Student: The site on this target poses a mixed problem. It is mostly greasy, with methionine, leucine, isoleucine, valine and proline side chains, but an arginine and a glutamate sit among them. A binder has to cover the grease without leaving those charges unanswered. The target is a thioredoxin domain-containing protein from Candidatus Methanosuratincola, and the binder is a 64-residue minibinder.
Target sequence: MGIGSGSAPKDLDDHSFEGFIKGARYAAVLFWSGSCMPCRMVSLIFNELQSLRPGISFGKVNVGASGVGARLGVMSVPTILLFRDGRRVARVVGVKPIQVLLEIFDNYFSASPKEDIYADSGQSDLM
Starting binder sequence: PPSIKYSDRFIRDMAEFFRDVFKGLPREEREQAMRDLLEGIGMNDPDFMAVMTRAFRRAMRELD

Modelled complex:
């Protein structure tokens, strides 16, 4: 039984995205496209992160099939958005090593996040 | 701080990715192409680079 393999990040669309982030205390969402070679590498990294942090809900959005990324200000792929209690708390642009992503996840999902990891100012909360 | 222990599954899946990406290149160009890919995405974590190098070498052995 490949439970770890079978618990791959959830494919999200326009209909399932809001319920996914609102139904999870901690959520990480990868925005990707089919023509994006670095996105394949991040997807493998994302799968490994799910095994390392089973308390985080992992989802994926294909920006070619959904407008969610555009509404959230996702300007490039791959991008990971972090949500805590349905509120966006971080944006990670591009490919990062697993250790860096774990430090980012642990920071923004802690009780007292440090703001120096948050990449861009001016992003409005989505909810 | 302790290094992350990467799963055998991750190494295998990353090697498959490298096989697919680099199979169309002459063998002599593949290592530099891997370095260029990782450099272009800003990878400079030595532990992660060591793991990526291990996956790349596995991929190259399996292409041969």
């Amino acid at each position: 039984m490949g439970i770890g393999s079978g618990s791959a990040p959830k494919d999200l669309d326009d209909h399932s995205f809001e319920g996914f982030i609102k139904g999870a205390r901690y959520a990480a969402v990868l925005f990707w496209s089919g023509s994006c070679m670095p996105c394949r590498m991040v997807s493998l990294i994302f799968n490994e992160l799910q095994s390392l942090r089973p308390g985080i809900s992992f989802g994926k959005v294909n920006v070619g099939a959904s407008g969610v990324g555009a509404r959230l200000g996702v300007m490039s792929v791959p991008t990971i958005l972090l949500f805590r209690d349905g509120r966006r708390v971080a944006r990670v642009v591009g490919v990062k090593p697993i250790q860096v992503l774990l430090e980012i996840f642990d920071n923004y999902f802690s009780a007292s996040p440090k703001e120096d990891i948050y990449a861009d100012s001016g992003q409005s909360d989505l909810m | 701080p302790p290094s992350i222990k990467y799963s055998d599954r991750f190494i295998r899946d990353m090697a498959e990715f490298f096989r697919d990406v680099f199979k169309g290149l002459p063998r002599e160009e593949r290592e530099q192409a891997m370095r260029d890919l990782l450099e272009g995405i800003g990878m400079n974590d030595p532990d992660f680079m060591a793991v990526m190098t291990r996956a790349f070498r596995r991929a190259m052995r399996e292409l041969d």

Tutor: One caution first: the structures and the binding outcomes here are all computed, and no measured affinity supports them. On the target, Met37, Arg40, Met41, Leu44, Ile45 and Glu48 lie on one helix. Val95 and Pro97 are in a loop, and Ile98, Gln99 and Leu102 are on a helix just after it. The binder's helix 1 runs along the first group, with Phe10, Asp13, Met14 and Phe17 facing the target. The loop before helix 1 reaches Glu48 and the Ile98 helix.

Student: The first round makes two substitutions: histidine in place of Phe10 and valine in place of Leu37. Phe10 packs against the target's Leu44, Ile45, Glu48 and Ile98, while Leu37, in helix 2, only grazes Met37 and Met41. What is the pair likely to do to binding?

Tutor: Likely diminish it, and the predicted drop is large. The model no longer settles on a reliable placement, so there are no new contacts to read. Histidine is more polar than phenylalanine, which may suit this greasy pocket poorly, but the pair can't be separated here. The starting design stays the incumbent.

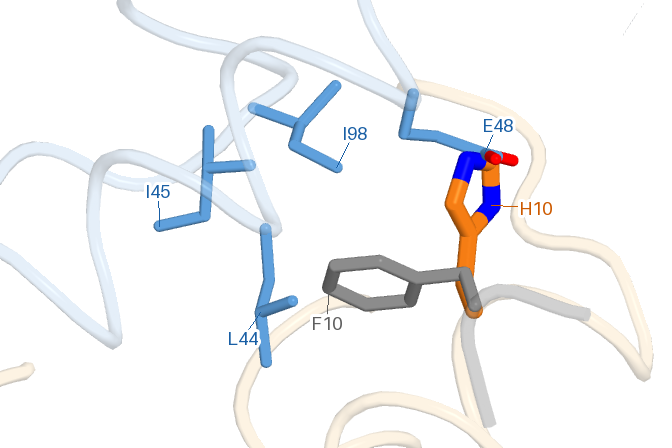
Close-up of histidine in place of Phe10, laid onto the earlier design's pose, with the old side chain gray, the new one orange, and target residues Leu44, Ile45, Glu48 and Ile98 blue. Throughout, dashed lines are the polar contacts of just the one model drawn; some don't hold up in repeat predictions, and the text doesn't count them.

Student: Now a single substitution, tryptophan in place of Phe10, at the same four-residue contact. Would it likely compromise the hold of the binder on the target?

Tutor: Yes, likely compromising it, again by a wide margin in the prediction. The binder's placement becomes uncertain. Tryptophan is still aromatic and greasy, so its greater bulk is the likelier difficulty. The starting design remains the incumbent.

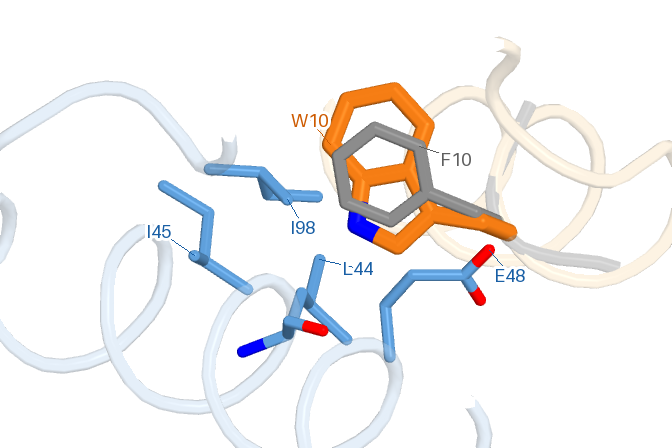
Close-up of tryptophan in place of Phe10, with target residues Leu44, Ile45, Glu48 and Ile98.

Student: Then methionine in place of Phe10, alone. It is greasy and not so bulky as tryptophan. Can the methionine variant out-bind the incumbent?

Tutor: No, it is predicted to fall far short. Once more no trustworthy pose emerges. Methionine keeps the grease but lacks the flat aromatic ring, so the ring itself may matter here. The incumbent is unchanged.

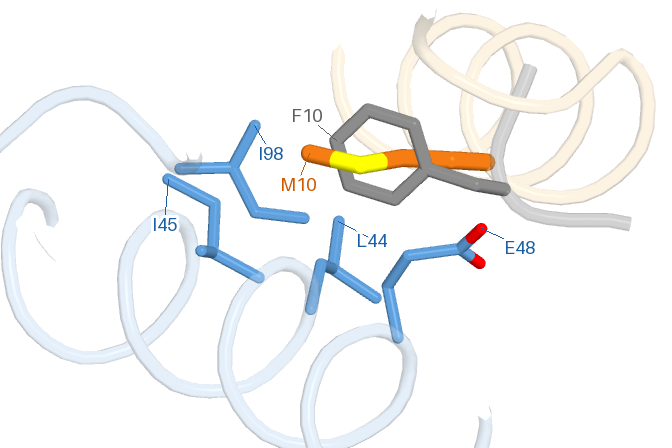
Close-up of methionine in place of Phe10, with target residues Leu44, Ile45, Glu48 and Ile98.

Student: Next, valine in place of Tyr6, in the loop before helix 1. Tyr6 rests against the target's Ile98. I would like to know, if possible, whether this variant should be considered a downgrade from the incumbent.

Tutor: No, an upgrade, by the prediction, and it becomes the new incumbent. Val6 itself makes only light contact with Glu48 and Ile98, while the binder's Phe48, in helix 3, now reaches Ile98. The smaller side chain may relieve crowding at this edge, though the contacts don't prove it.

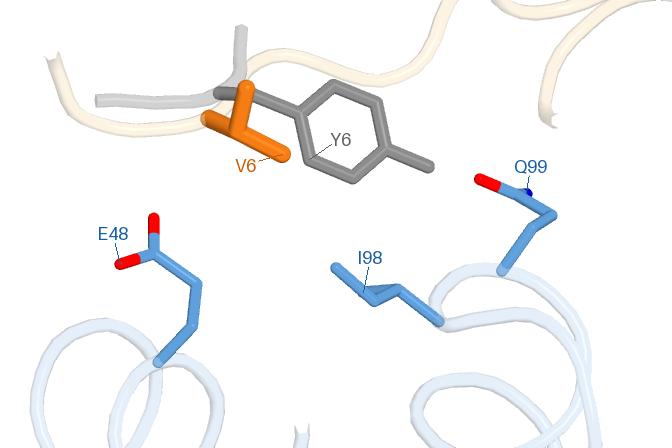
Close-up of valine in place of Tyr6, with target residues Glu48, Ile98 and Gln99.

Student: On that design, valine replaces Leu37 and valine also replaces Thr53. The binder's Leu37 packs against the target's Met37; Thr53, in helix 3, has no steady contact with the target. How would you characterise the impact on the bound state?

Tutor: The bound state is predicted to be destabilised, plainly though not drastically. Val37 now leans on Met41 instead, but the neighbouring Leu38 loses Met41 and Met43 loses Val95. Less greasy contact is a plausible reason, with neither substitution singled out. The Val6 design stays the incumbent.

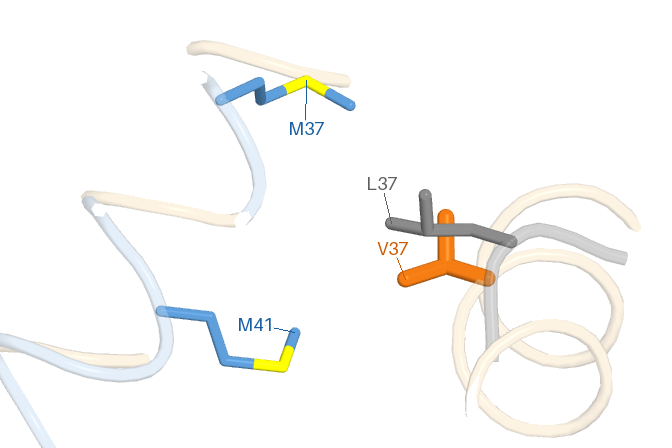
Close-up of valine in place of Leu37, with target residues Met37 and Met41.

Student: Three substitutions come next: tryptophan in place of Phe17, glutamine in place of Ile41 and isoleucine in place of Phe48. Phe17 covers Met37, Arg40, Met41 and Leu44. Ile41 touches Met41 and Val95, and Phe48 touches Ile45, Pro97 and Ile98. Does the trio give better affinity than the incumbent has?

Tutor: No, much poorer predicted affinity. The model loses confidence in how the two proteins fit together. Glutamine puts a polar group where a greasy one sat, which may contribute, but blame can't be divided among the three. The incumbent holds.

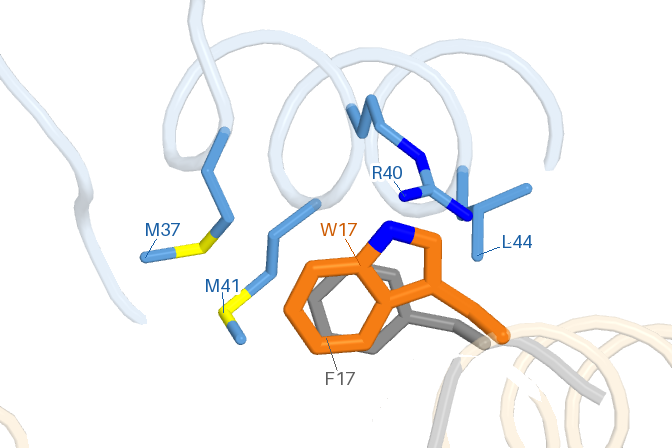
Close-up of tryptophan in place of Phe17, laid onto the earlier design's pose, with target residues Met37, Arg40, Met41 and Leu44.

Student: Another trio: leucine in place of Ile4, arginine in place of Phe10 and isoleucine in place of Phe17. Ile4, in the first loop, packs on Ile98 and Gln99, while Phe10 and Phe17 have the contacts we've described. What is this likely to do to binding?

Tutor: Likely diminish it, by a large predicted margin. No dependable arrangement is found. A charged arginine in the pocket that held Phe10 is an obvious suspect, yet Phe17 is altered too, so the cause stays shared. The Val6 design is still the incumbent.

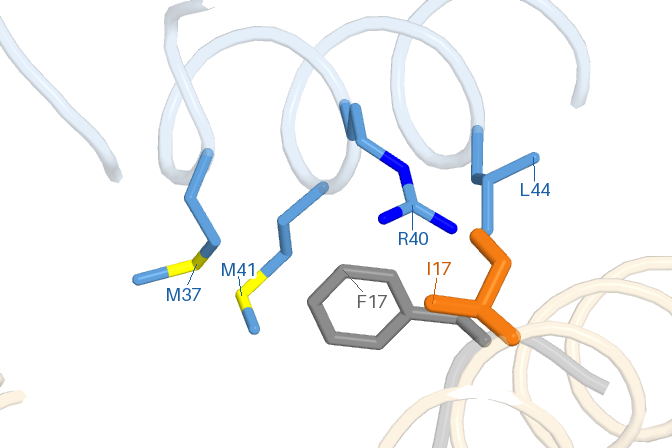
Close-up of isoleucine in place of Phe17, laid onto the earlier design's pose, with target residues Met37, Arg40, Met41 and Leu44.

Student: Valine in place of Leu37 returns, this time with glycine in place of Asp45. Leu37 still packs on the target's Met37, and Asp45, in the loop between helices 2 and 3, sits against Pro97. Would this likely compromise the binder's hold?

Tutor: Unlikely; the hold would probably tighten, according to the prediction, and this pair joins Val6 in the new incumbent. The contacts don't explain it. Val37 only brushes Met41, Gly45 has no steady contact, and contacts made by Asp20, Leu38 and Met43 disappear. The one gain is Val6 against Glu48. Since Val37 did worse alongside Val53, its partner may matter, but neither change is isolated.

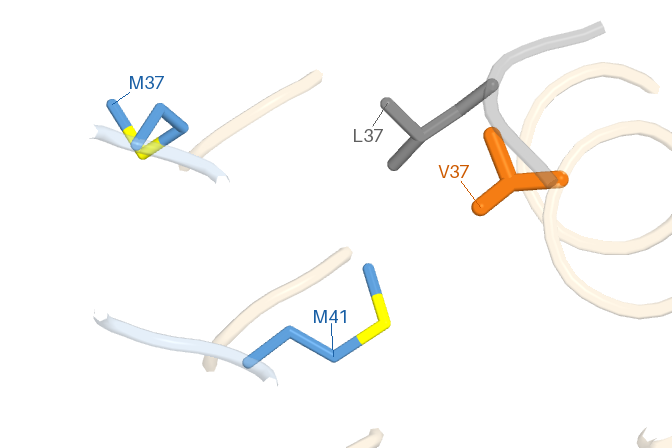
Close-up of valine in place of Leu37, with target residues Met37 and Met41.

Student: Now isoleucine in place of Ser7, glutamate in place of Asp13 and arginine in place of Met14. Ser7 hydrogen-bonds to Glu48 through its backbone and also through its side chain. Asp13 packs against Leu44, and Met14 against Met41 and Leu44. Can this variant out-bind the incumbent?

Tutor: No, it is predicted to fall well short, with no pose the model can stand behind. Isoleucine can't make serine's side-chain hydrogen bond, and arginine brings charge to a greasy spot. Either could hurt, but the round doesn't say which does. The incumbent stays.

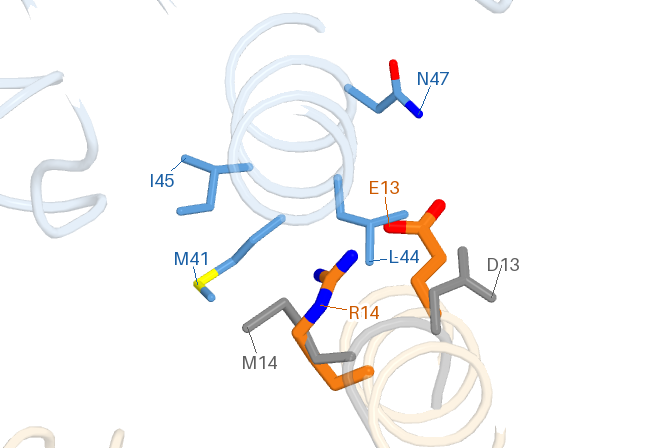
Close-up of arginine in place of Met14 and glutamate in place of Asp13, laid onto the earlier design's pose, with target residues Met41, Leu44, Ile45 and Asn47.

Student: A single substitution at the very start of the chain: asparagine in place of Pro1, which has no steady contact with the target. Should this variant be considered a downgrade from the incumbent?

Tutor: No, essentially a lateral move in the prediction. Asn1 finds no steady contact either, so a neutral result is unsurprising. The incumbent is kept as it was.

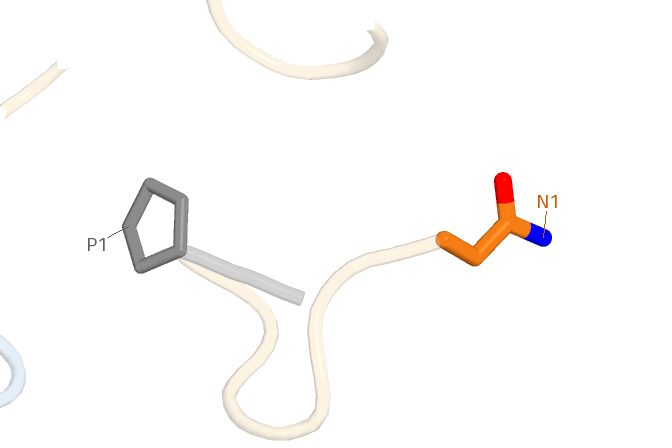
Close-up of asparagine in place of Pro1, with the old binder laid onto the new pose and no target residue close enough to be drawn.

Student: What about tyrosine in place of Val6, which restores the original residue in the current background? Val6 touches Glu48 and Ile98. How would you characterise the impact on the bound state?

Tutor: The bound state is predicted to be destabilised, by a plain margin. Yet Tyr6 packs on Ile98, and both Phe10 and Met43 gain contact with Ile98. So extra contacts don't guarantee a better prediction. The bulkier, more polar tyrosine seems less suited here, in line with the earlier swap. Val6 stays.

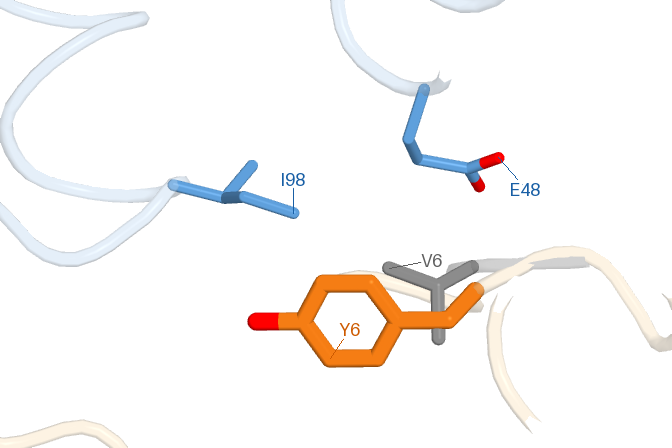
Close-up of tyrosine in place of Val6, with target residues Glu48 and Ile98.

Student: Three positions away from the target now: tyrosine in place of Arg19, alanine in place of Val51 and valine in place of Thr53. None has a steady target contact. Does this trio give better affinity than the incumbent has?

Tutor: Yes, better predicted affinity, and all three are carried forward in a new incumbent. None of the new side chains touches the target steadily either. The visible change is that the binder's Asp20 regains its salt bridge with Arg40. That may help, but the contacts don't show how these substitutions bring it about, or which one matters.

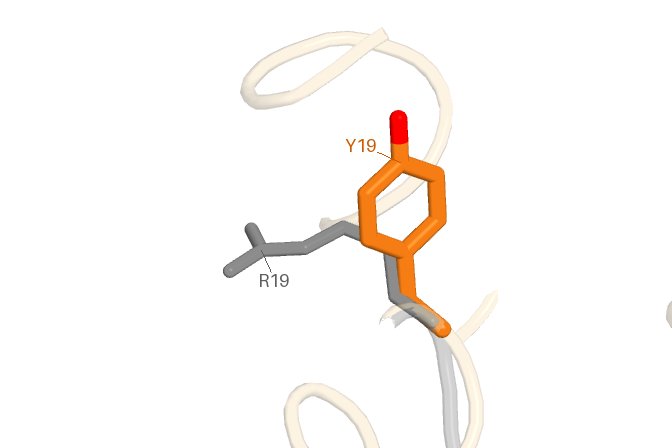
Close-up of tyrosine in place of Arg19, with no target residue close enough to be drawn.

Student: Next, asparagine in place of Pro2, tyrosine in place of Lys5 and tyrosine in place of Gly42. Pro2 packs on Gln99, Lys5 lightly meets Leu52, and Gly42 lightly meets Pro97. What is this likely to do to binding?

Tutor: Likely diminish it, with a large predicted loss. Asn2 makes a backbone hydrogen bond to Gln99, Tyr5 lightly meets Glu48 and Leu52, and Ile4 gains Ile98. Against that, Tyr42 has no steady contact, Ile41 loses Val95 and Met43 loses Pro97. Losing grease by the target's loop may be part of it, but the three changes are entangled. The incumbent remains.

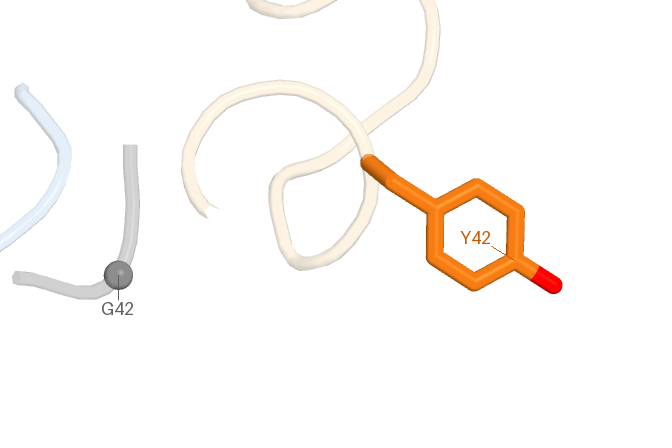
Close-up of tyrosine in place of Gly42, with the old binder laid onto the new pose and no target residue close enough to be drawn.

Student: Then valine in place of Phe10, methionine in place of Phe18 and valine in place of Ile41. Phe10 now covers Leu44, Ile45 and Glu48, Phe18 grazes Met41, and Ile41 packs on Val95. Would this likely compromise the hold?

Tutor: Yes, likely compromising it severely, by the prediction. The binding pose can't be pinned down. All three replacements are greasy, so polarity isn't the issue; the loss of aromatic bulk at Phe10 is a reasonable suspect, though not an isolated one. The incumbent is unchanged.

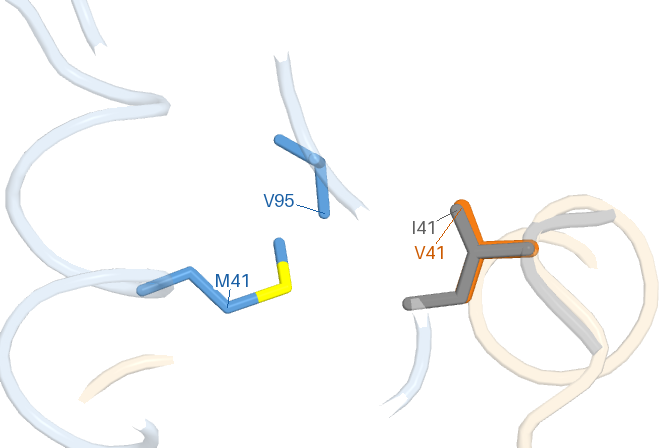
Close-up of valine in place of Ile41, laid onto the earlier design's pose, with target residues Met41 and Val95.

Student: Two gentler-looking changes: glutamate in place of Asp13 and tyrosine in place of Phe17. Asp13 packs on Leu44, and Phe17 on Met37, Arg40, Met41 and Leu44. Can this variant out-bind the incumbent?

Tutor: No, it is predicted to fall far short. Glu13 does form a salt bridge with Arg40, but the whole pose shifts, and Tyr17 packs on Met37, Pro38 and Met41, without Arg40 or Leu44. Tyrosine's added hydroxyl may sit badly among greasy neighbours, although Glu13 could equally be involved. The incumbent stays.

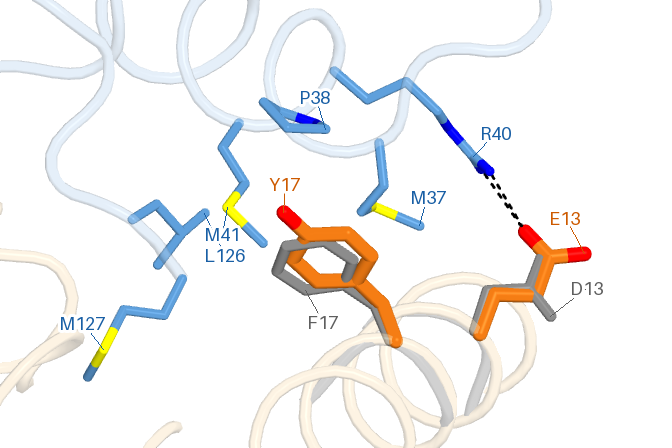
Close-up of tyrosine in place of Phe17 and glutamate in place of Asp13, with the old binder laid onto the new pose and target residues Met37, Pro38, Arg40, Met41, Leu126 and Met127.

Student: And alanine in place of Asp47, in helix 3, which has no steady target contact? Is this variant a downgrade from the incumbent?

Tutor: No, essentially a lateral move, as predicted. Ala47 makes no steady contact either, so little at the interface changes. The incumbent keeps Asp47.

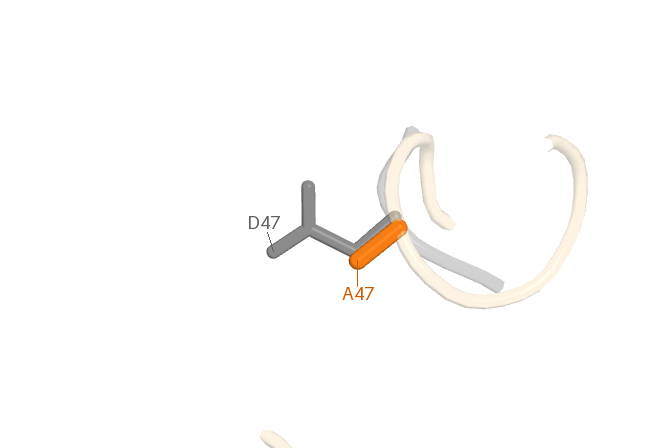
Close-up of alanine in place of Asp47, with no target residue close enough to be drawn.

Student: So which design finishes as the best?

Tutor: The one with Val6, Tyr19, Val37, Gly45, Ala51 and Val53, which is predicted to bind far better than the starting design.
Final binder sequence: PPSIKVSDRFIRDMAEFFYDVFKGLPREEREQAMRDVLEGIGMNGPDFMAAMVRAFRRAMRELD

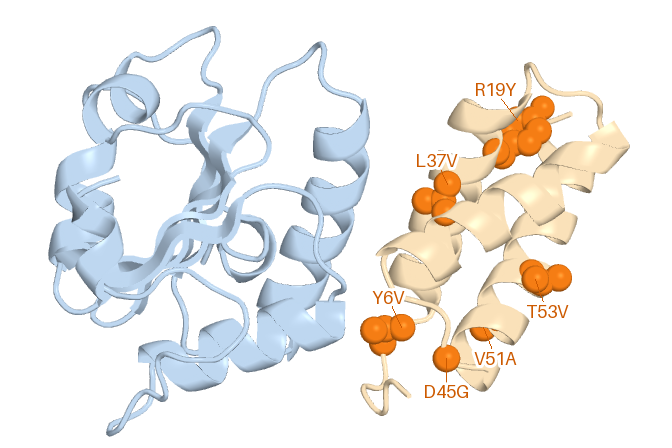
The whole final complex, with the target pale blue, the binder pale orange, and the side chains that differ from the start shown as orange spheres.

Student: What, then, does this target want from a binder?

Tutor: The predictions favor a greasy face on helix 1. Phe10 is the firmest lesson: tryptophan and methionine each failed there alone, and histidine, arginine and valine failed in company. Keep phenylalanine against Leu44, Ile45 and Glu48. Phe17 probably deserves the same care over Met37, Arg40, Met41 and Leu44, though tryptophan, isoleucine and tyrosine were only tried alongside other changes.

Student: And the rest of the interface?

Tutor: At position 6, small, greasy valine is favored over tyrosine, a preference seen in both directions. Keeping Ser7 by Glu48, Asp13 and Met14 by Leu44, and Ile41 by Val95 looks prudent, but no round isolates them. The charges have partners too: the binder's Arg9 pairs with Glu48, and Asp20 with Arg40. Those two binder residues were never varied, so their worth is inferred from contacts alone.

Student: What should a designer avoid?

Tutor: Avoid polar or charged replacements in the greasy core, and don't assume that a similar greasy side chain will do. Don't judge by contact gains alone, either. Positions 1 and 47 appear tolerant, while the changes at 19, 51 and 53 helped as a set in the prediction, without touching the target. Val37 has a mixed record that depends on its company, so it is best not treated as a rule.